# Substitutions in a minibinder against Protein yippee-like

Target, eukaryotic Protein yippee-like: LVCLPTFHSYLPRSHRTYSCVHCRAHLARHEELISKSFQGSHGRAYLFNSVVNVGCGPAEQRLLLTGLHSVADIFCESCKTTLGWKYEQAFESSQKYKEGKFIIEMSHMVKENGWD

Starting binder: GINFPGGYASEENIQKIVKEVEKKSPIVAALILRLLRMFRKSAPLKLDTIRFDKNLNAFIVHTILDGEPLELIADIDKKQIRIKKLN

Structure prediction before any mutation:
């Protein structure tokens, strides 16, 4: 079975996955989820160890409740909608576990494949 | 909005910014206070303006840090401050 998509990468159909709400590009496997306890602009956000089909904007410094971070906004590479951000650097030692990880806001994704 | 024409960031002027932000969020006010004090310790800091942007639900603070104009976006909903260069 072959799909003819506009995406750069695909996730296996048997895995629980998340896709872009706008264009249905595959974004992440559920197995890559680290935490559901983050907050985005309009609700909860999920922290993922890795994502696919995501582009990064320029890094900028932000002072968060947890301290100074360098982050880059991320967007769906297919449709360019904003998804969340990538933690480039955390300046507090207790926050270093976030470095290189991705936040996707729940409002920008849908569950797809494998959720039954 | 409030203007701070040309002056260095005195504690009094920093507190004026903090009081404006506190009207919307004590949490974000604590963040902006922490940031402005960190800036002042690191380099000469001048304050320019503060205004509230209803569309962003955020205070926009323009400063000059060591001659570099910065835009600080104190976001009430996200409880964060974005630090942007204005060049």
């Amino acid at each position: 079975l072959v799909c003819l998509p506009t995406f750069h990468s695909y996730l296996p159909r048997s895995h629980r996955t998340y896709s872009c709400v706008h264009c249905r590009a595959h974004l992440a496997r559920h197995e890559e989820l680290i935490s559901k306890s983050f907050q985005g602009s309009h609700g909860r956000a999920y922290l993922f160890n890795s994502v696919v089909n995501v582009g990064c904007g320029p890094a900028e410094q932000r002072l968060l409740l947890t301290g100074l971070h360098s982050v880059a906004d991320i967007f769906c590479e297919s449709c360019k909608t904003t998804l969340g951000w990538k933690y480039e650097q955390a300046f507090e030692s207790s926050q270093k576990y976030k470095e290189g990880k991705f936040i996707i806001e729940m409002s920008h994704m849908v569950k797809e494949n494998g959720w039954d | 909005g409030i203007n701070f024409p040309g002056g260095y960031a005195s504690e009094e002027n920093i507190q004026k910014i903090v009081k404006e932000v506190e009207k919307k969020s004590p949490i974000v006010a604590a963040l902006i206070l922490r940031l402005l004090r960190m800036f002042r310790k690191s380099a000469p800091l001048k304050l320019d303006t503060i205004r509230f942007d209803k569309n962003l639900n955020a205070f926009i603070v323009h400063t000059i840090l060591d001659g570099e104009p910065l835009e600080l976006i104190a976001d009430i909903d996200k409880k964060q401050i974005r630090i942007k260069k204005l060049n």

All structures and binding effects here, however plausible, are computed predictions rather than measurements.

## Step 1: R34->P

The R34->P variant is predicted to bind far less strongly than the parent, meaning the best design so far. Binder R34, in helix 2, lies against target L63 and forms a salt bridge with target E92. With proline, no reliable complex emerges, plausibly because it both removes these contacts and distorts the helix.

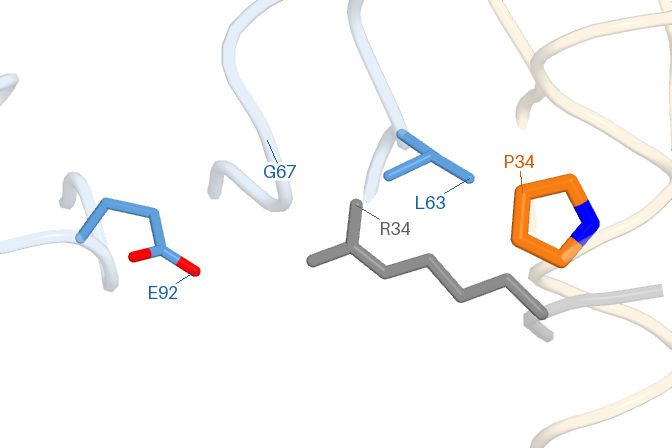
R34->P near target L63, G67 and E92, with the old side chain gray, the new one orange and target residues blue. Each close-up shows one of several predicted models, with close polar atoms joined by dashes; the text goes by what most predictions agree on, which may be fewer bonds.

## Step 2: L35->F/K84->L

This variant performs worse than the parent in the predictions. Binder L35, in helix 2, rests on target L63, which F35 only grazes. Position 84, in strand 5, hardly reaches target E60 with either side chain. Binder M38 and K79 lose contact with target L63 and L65, respectively, so the bulkier ring may unseat the helix.

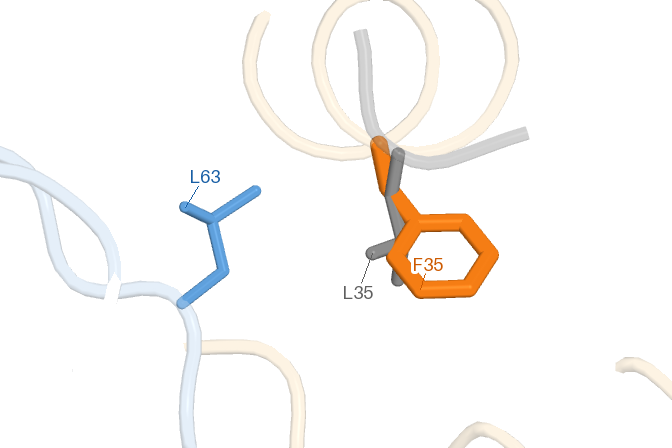
L35->F beside target L63.

## Step 3: I27->K

The I27->K variant is a weaker predicted binder than the parent. Binder I27, in helix 2, brushes target L65, while lysine finds no lasting partner. Binder M38 also loses its packing against target L63, and binder I83 against target Q61. A charge may be unwelcome beside this hydrophobic patch.

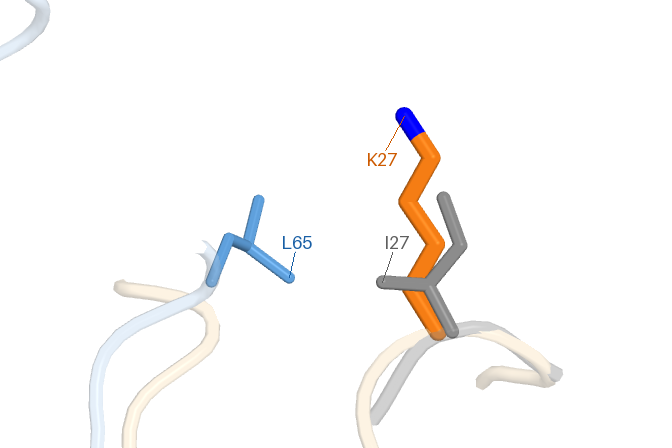
I27->K near target L65.

## Step 4: M38->N/K79->V/R82->H

Next to the parent, this variant is expected to bind worse. Binder N38 gives up methionine's contact with target L63, and binder R34 leaves that leucine too. Loop residue V79 still meets target L65. In strand 5, H82 stays against target R62 but loses the salt bridge to target E60. Any of these losses could contribute.

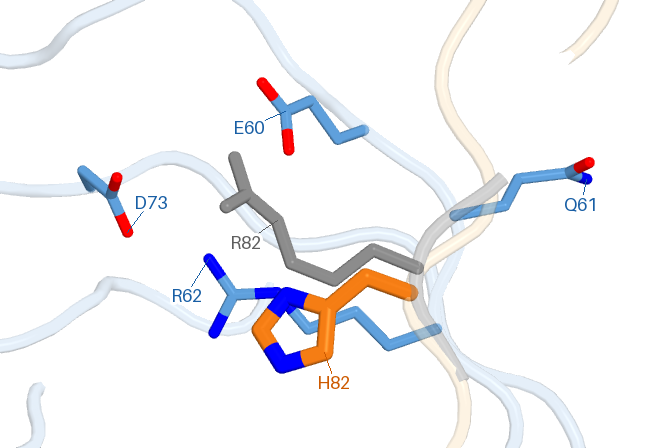
R82->H with target E60, Q61, R62 and D73.

## Step 5: Q80->E

The Q80->E variant is computed to bind about as strongly as the parent, and is not kept. Both side chains lie against target L64 from strand 5, consistent with their similar shape. Binder M38 loses contact with target L63, apparently at little cost.

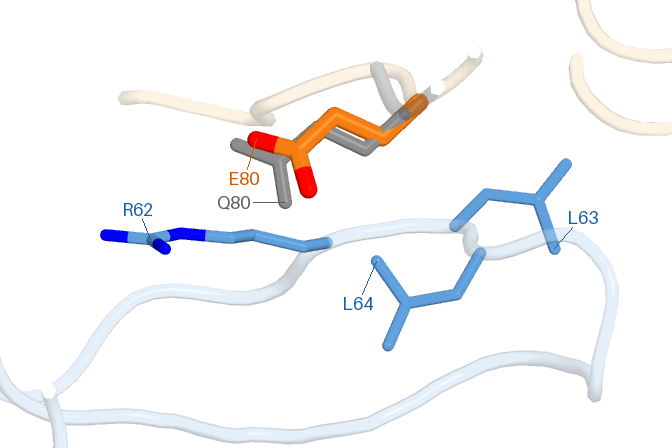
Q80->E with target R62, L63 and L64.

## Step 6: D77->R/Q80->Y/I83->F

As modelled, this variant performs worse than the parent. Binder loop residue D77 only skims target S41, whereas R77 hydrogen-bonds to its backbone and touches target H42. Binder Y80 keeps target L64 and adds target R62. In strand 5, F83 reaches target L68 and still touches target Q61, but loses isoleucine's backbone hydrogen bond to it. Binder R82 also loses its bridge to target E60. Disturbed strand pairing may outweigh the added contacts.

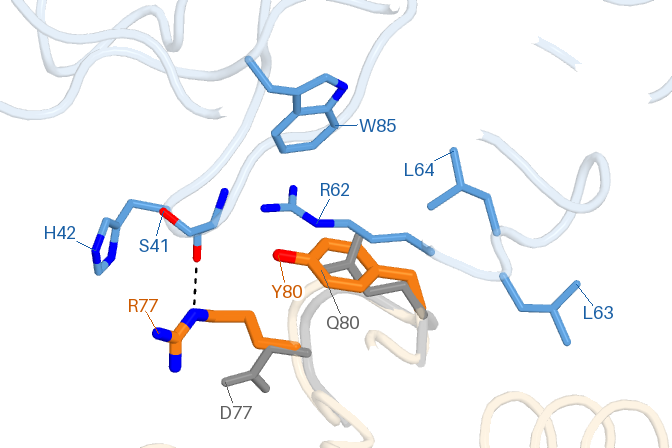
Q80->Y and D77->R with target S41, H42, R62 and L64.

## Step 7: R34->S/L35->F

This variant is a far weaker predicted binder than the parent. Both original helix residues cover target L63, and R34 also pairs with target E92. The variant cannot be placed reliably. L35->F did less harm alongside K84->L, suggesting that losing the long arginine adds to the damage.

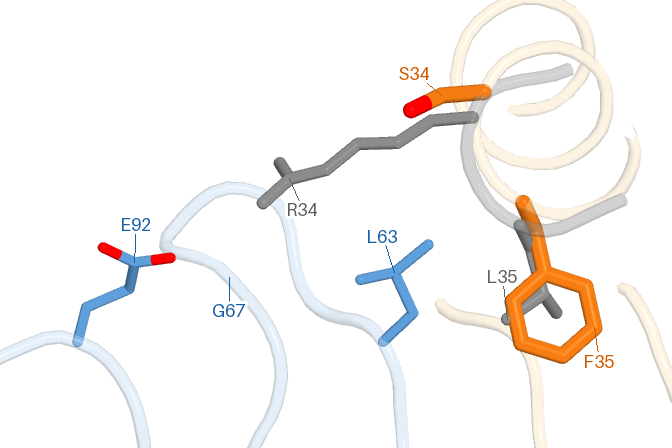
R34->S and L35->F near target L63, G67 and E92.

## Step 8: A30->S/K79->P/Q80->M

Compared with the parent, this variant is predicted to bind better, and all three substitutions carry forward. Binder M80 retains target L64 and gains target W85, neighbours that suit a flexible nonpolar chain. Binder P79 keeps lysine's contact with target L65, and helix position 30 has no steady partner before or after. Binder R82 and K84 now lean on target E60, with K84 adding a salt bridge, while binder M38 leaves target L63. No substitution can be credited alone.

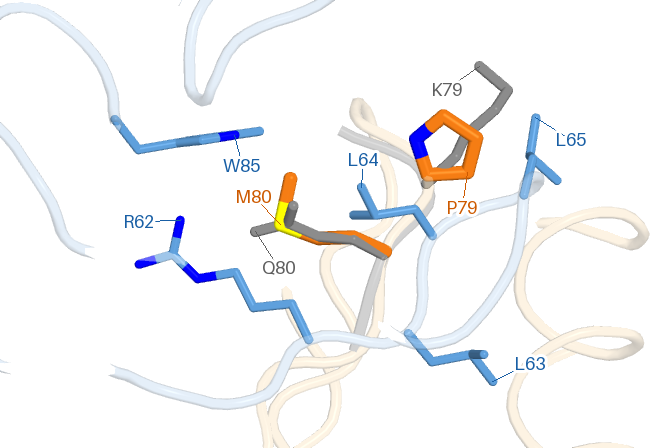
Q80->M and K79->P with target L64, L65 and W85.

## Step 9: P5->G/Y8->P

This variant is computed to bind more strongly than the parent and replaces it. Neither binder position, 5 in a loop or 8 in strand 1, steadily touches the target before or after, and binder K84 loses its bridge to target E60. The contacts do not explain the gain.

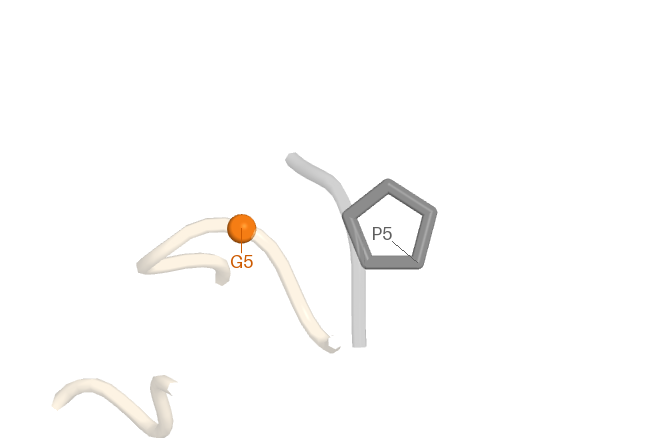
P5->G, with no target residue close enough to draw.

## Step 10: P79->W

The P79->W variant performs worse than the parent in the predictions. In this parent, binder P79 touches target Q39 and L65, while tryptophan keeps only L65. The loop may favor proline's compact, rigid ring over a large aromatic group.

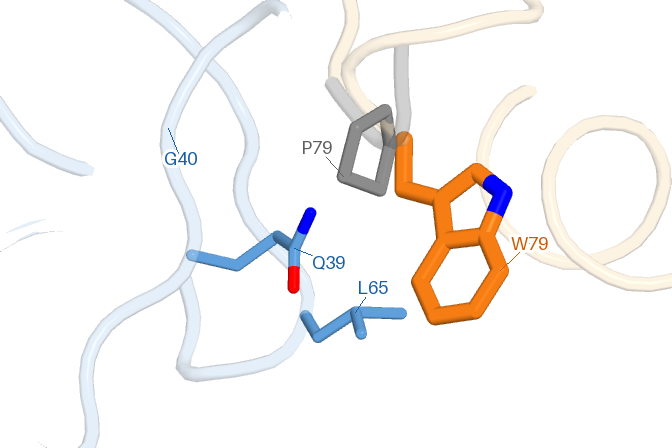
P79->W with target Q39, G40 and L65.

## Step 11: K78->A

The K78->A variant is a stronger predicted binder and becomes the parent. This binder loop position trades packing against target S41 for a backbone hydrogen bond to target Q39. Binder M80 gains contact with target R62, and binder I81 with target L63. Trimming the lysine may let the loop and strand 5 settle closer.

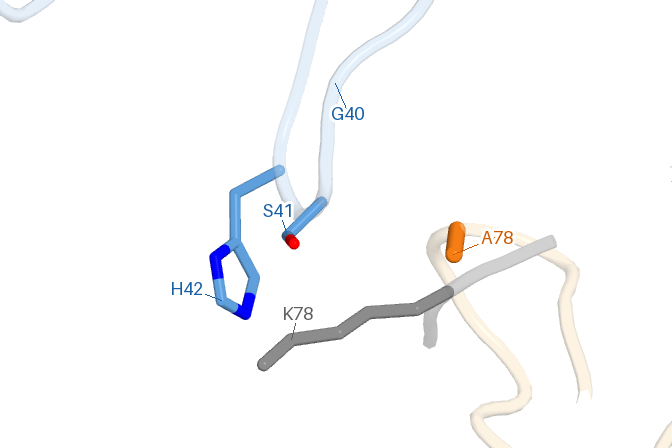
K78->A near target G40, S41 and H42.

## Step 12: A78->K/P79->I/I81->V

Next to the parent, this variant is expected to bind far worse. Restored binder K78 loses the bond to target Q39 and only grazes target S41, while I79 still meets target L65. The shorter V81 keeps its backbone bond to target L63 but no longer packs there, and binder M80 loses target W85. Reversing step 11 probably explains part of the drop.

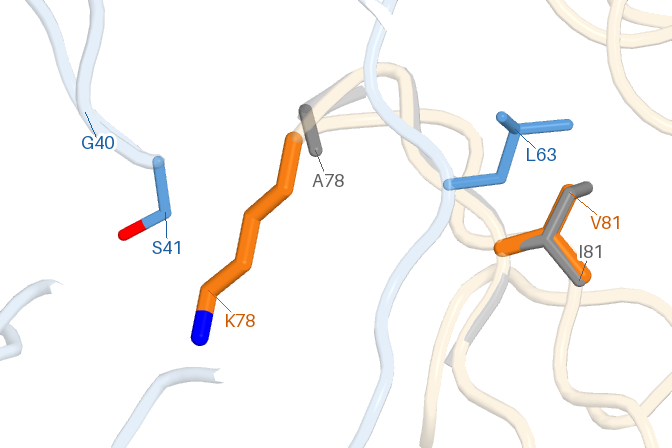
I81->V and A78->K with target G40, S41 and L63.

## Step 13: L31->M/I83->H/K84->N

This variant is modelled as binding far less strongly than the parent, with no dependable bound arrangement. In the parent, helix residue L31 spans target L63 and L65, binder I83 packs and pairs with target Q61, and binder K84 scarcely meets target E60. Altering both the helix and the strand may remove too much support.

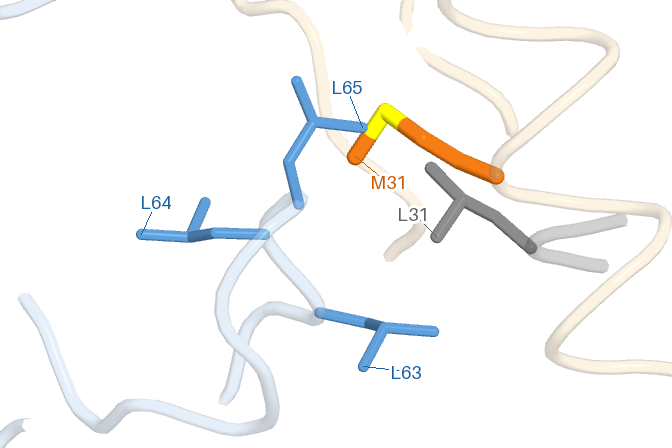
L31->M near target L63, L64 and L65.

## Step 14: R82->N/I83->L

Against the target, this variant is predicted to perform worse than the parent. Binder N82 hydrogen-bonds to target R62 and removes the close approach of two positive charges, but sacrifices the bridge to target E60. Binder L83 preserves isoleucine's contacts with target Q61, while binder R34 leaves target L63. The salt bridge may be worth more than relieving the repulsion.

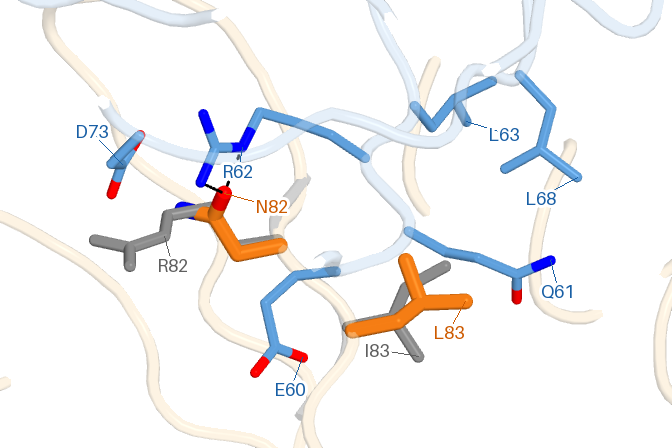
R82->N and I83->L with target E60, Q61 and R62.

## Step 15: L31->F/L35->D/M80->E

This variant is a far weaker predicted binder than the parent, and its placement is uncertain. Binder L31 and L35 previously covered target L63, while M80 touched target S41, R62, L64 and W85. Carboxylates probably suit these largely nonpolar sites poorly, although glutamate matched glutamine at position 80 earlier. F31 may add crowding.

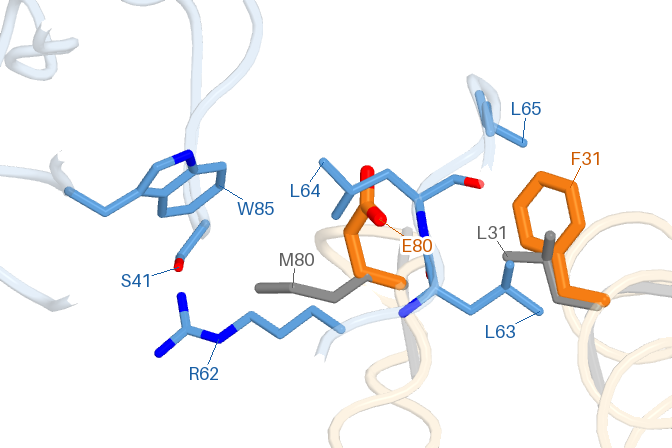
M80->E and L31->F laid onto the parent's pose, near target L63, L64, L65 and W85.

## Step 16: L35->K/D77->L/I83->N

Relative to the parent, this variant is computed to bind far worse, and yields no trustworthy complex. Binder D77 only skimmed target Q39 and S41, but binder L35 and I83 sat against target L63 and Q61, respectively. Making those two packing residues polar is the likelier cause.

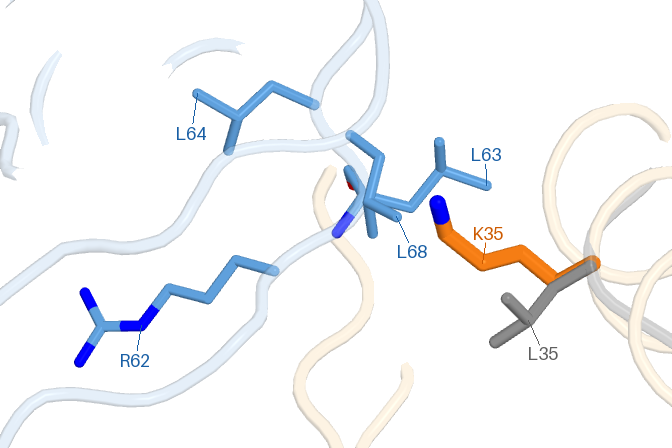
L35->K laid onto the parent's pose, near target R62, L63, L64 and L68.

## What the predictions favor

The best design comes from step 11, carries P5->G/Y8->P/A30->S/K78->A/K79->P/Q80->M, and is predicted to bind far better than the start, with a confidently modelled interface.

Final binder: GINFGGGPASEENIQKIVKEVEKKSPIVASLILRLLRMFRKSAPLKLDTIRFDKNLNAFIVHTILDGEPLELIADIDAPMIRIKKLN

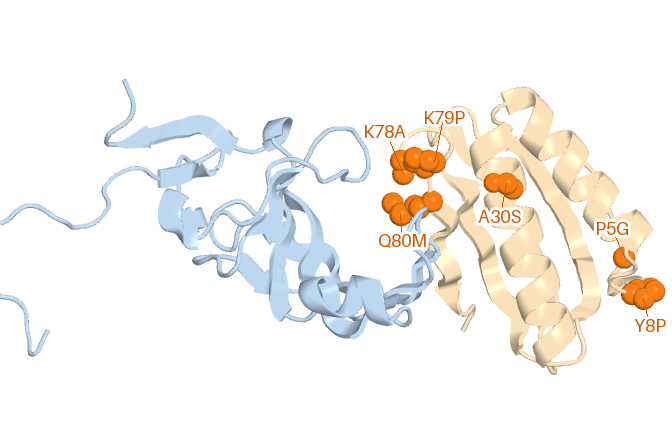
The final complex, with the target pale blue, the binder pale orange and side chains that differ from the start as orange spheres.

The predictions favor a binder strand that pairs with target Q61 and L63 through the backbones of I83 and I81. Along it, they favor flexible, nonpolar M80 against target L64 and W85, and positive R82 opposite target E60. Helix 2 covers target L63 with aliphatic L31 and L35 and the long side chain of R34. In the binder loop, small A78 and compact P79 suit target Q39 and L65.

They disfavor proline at binder position 34, charge at 27 and tryptophan at 79. Combined substitutions also argue, less directly, against aromatic or charged residues at 35, aromatic or polar residues at 83, and extra contacts gained at the expense of strand pairing or the R82 salt bridge.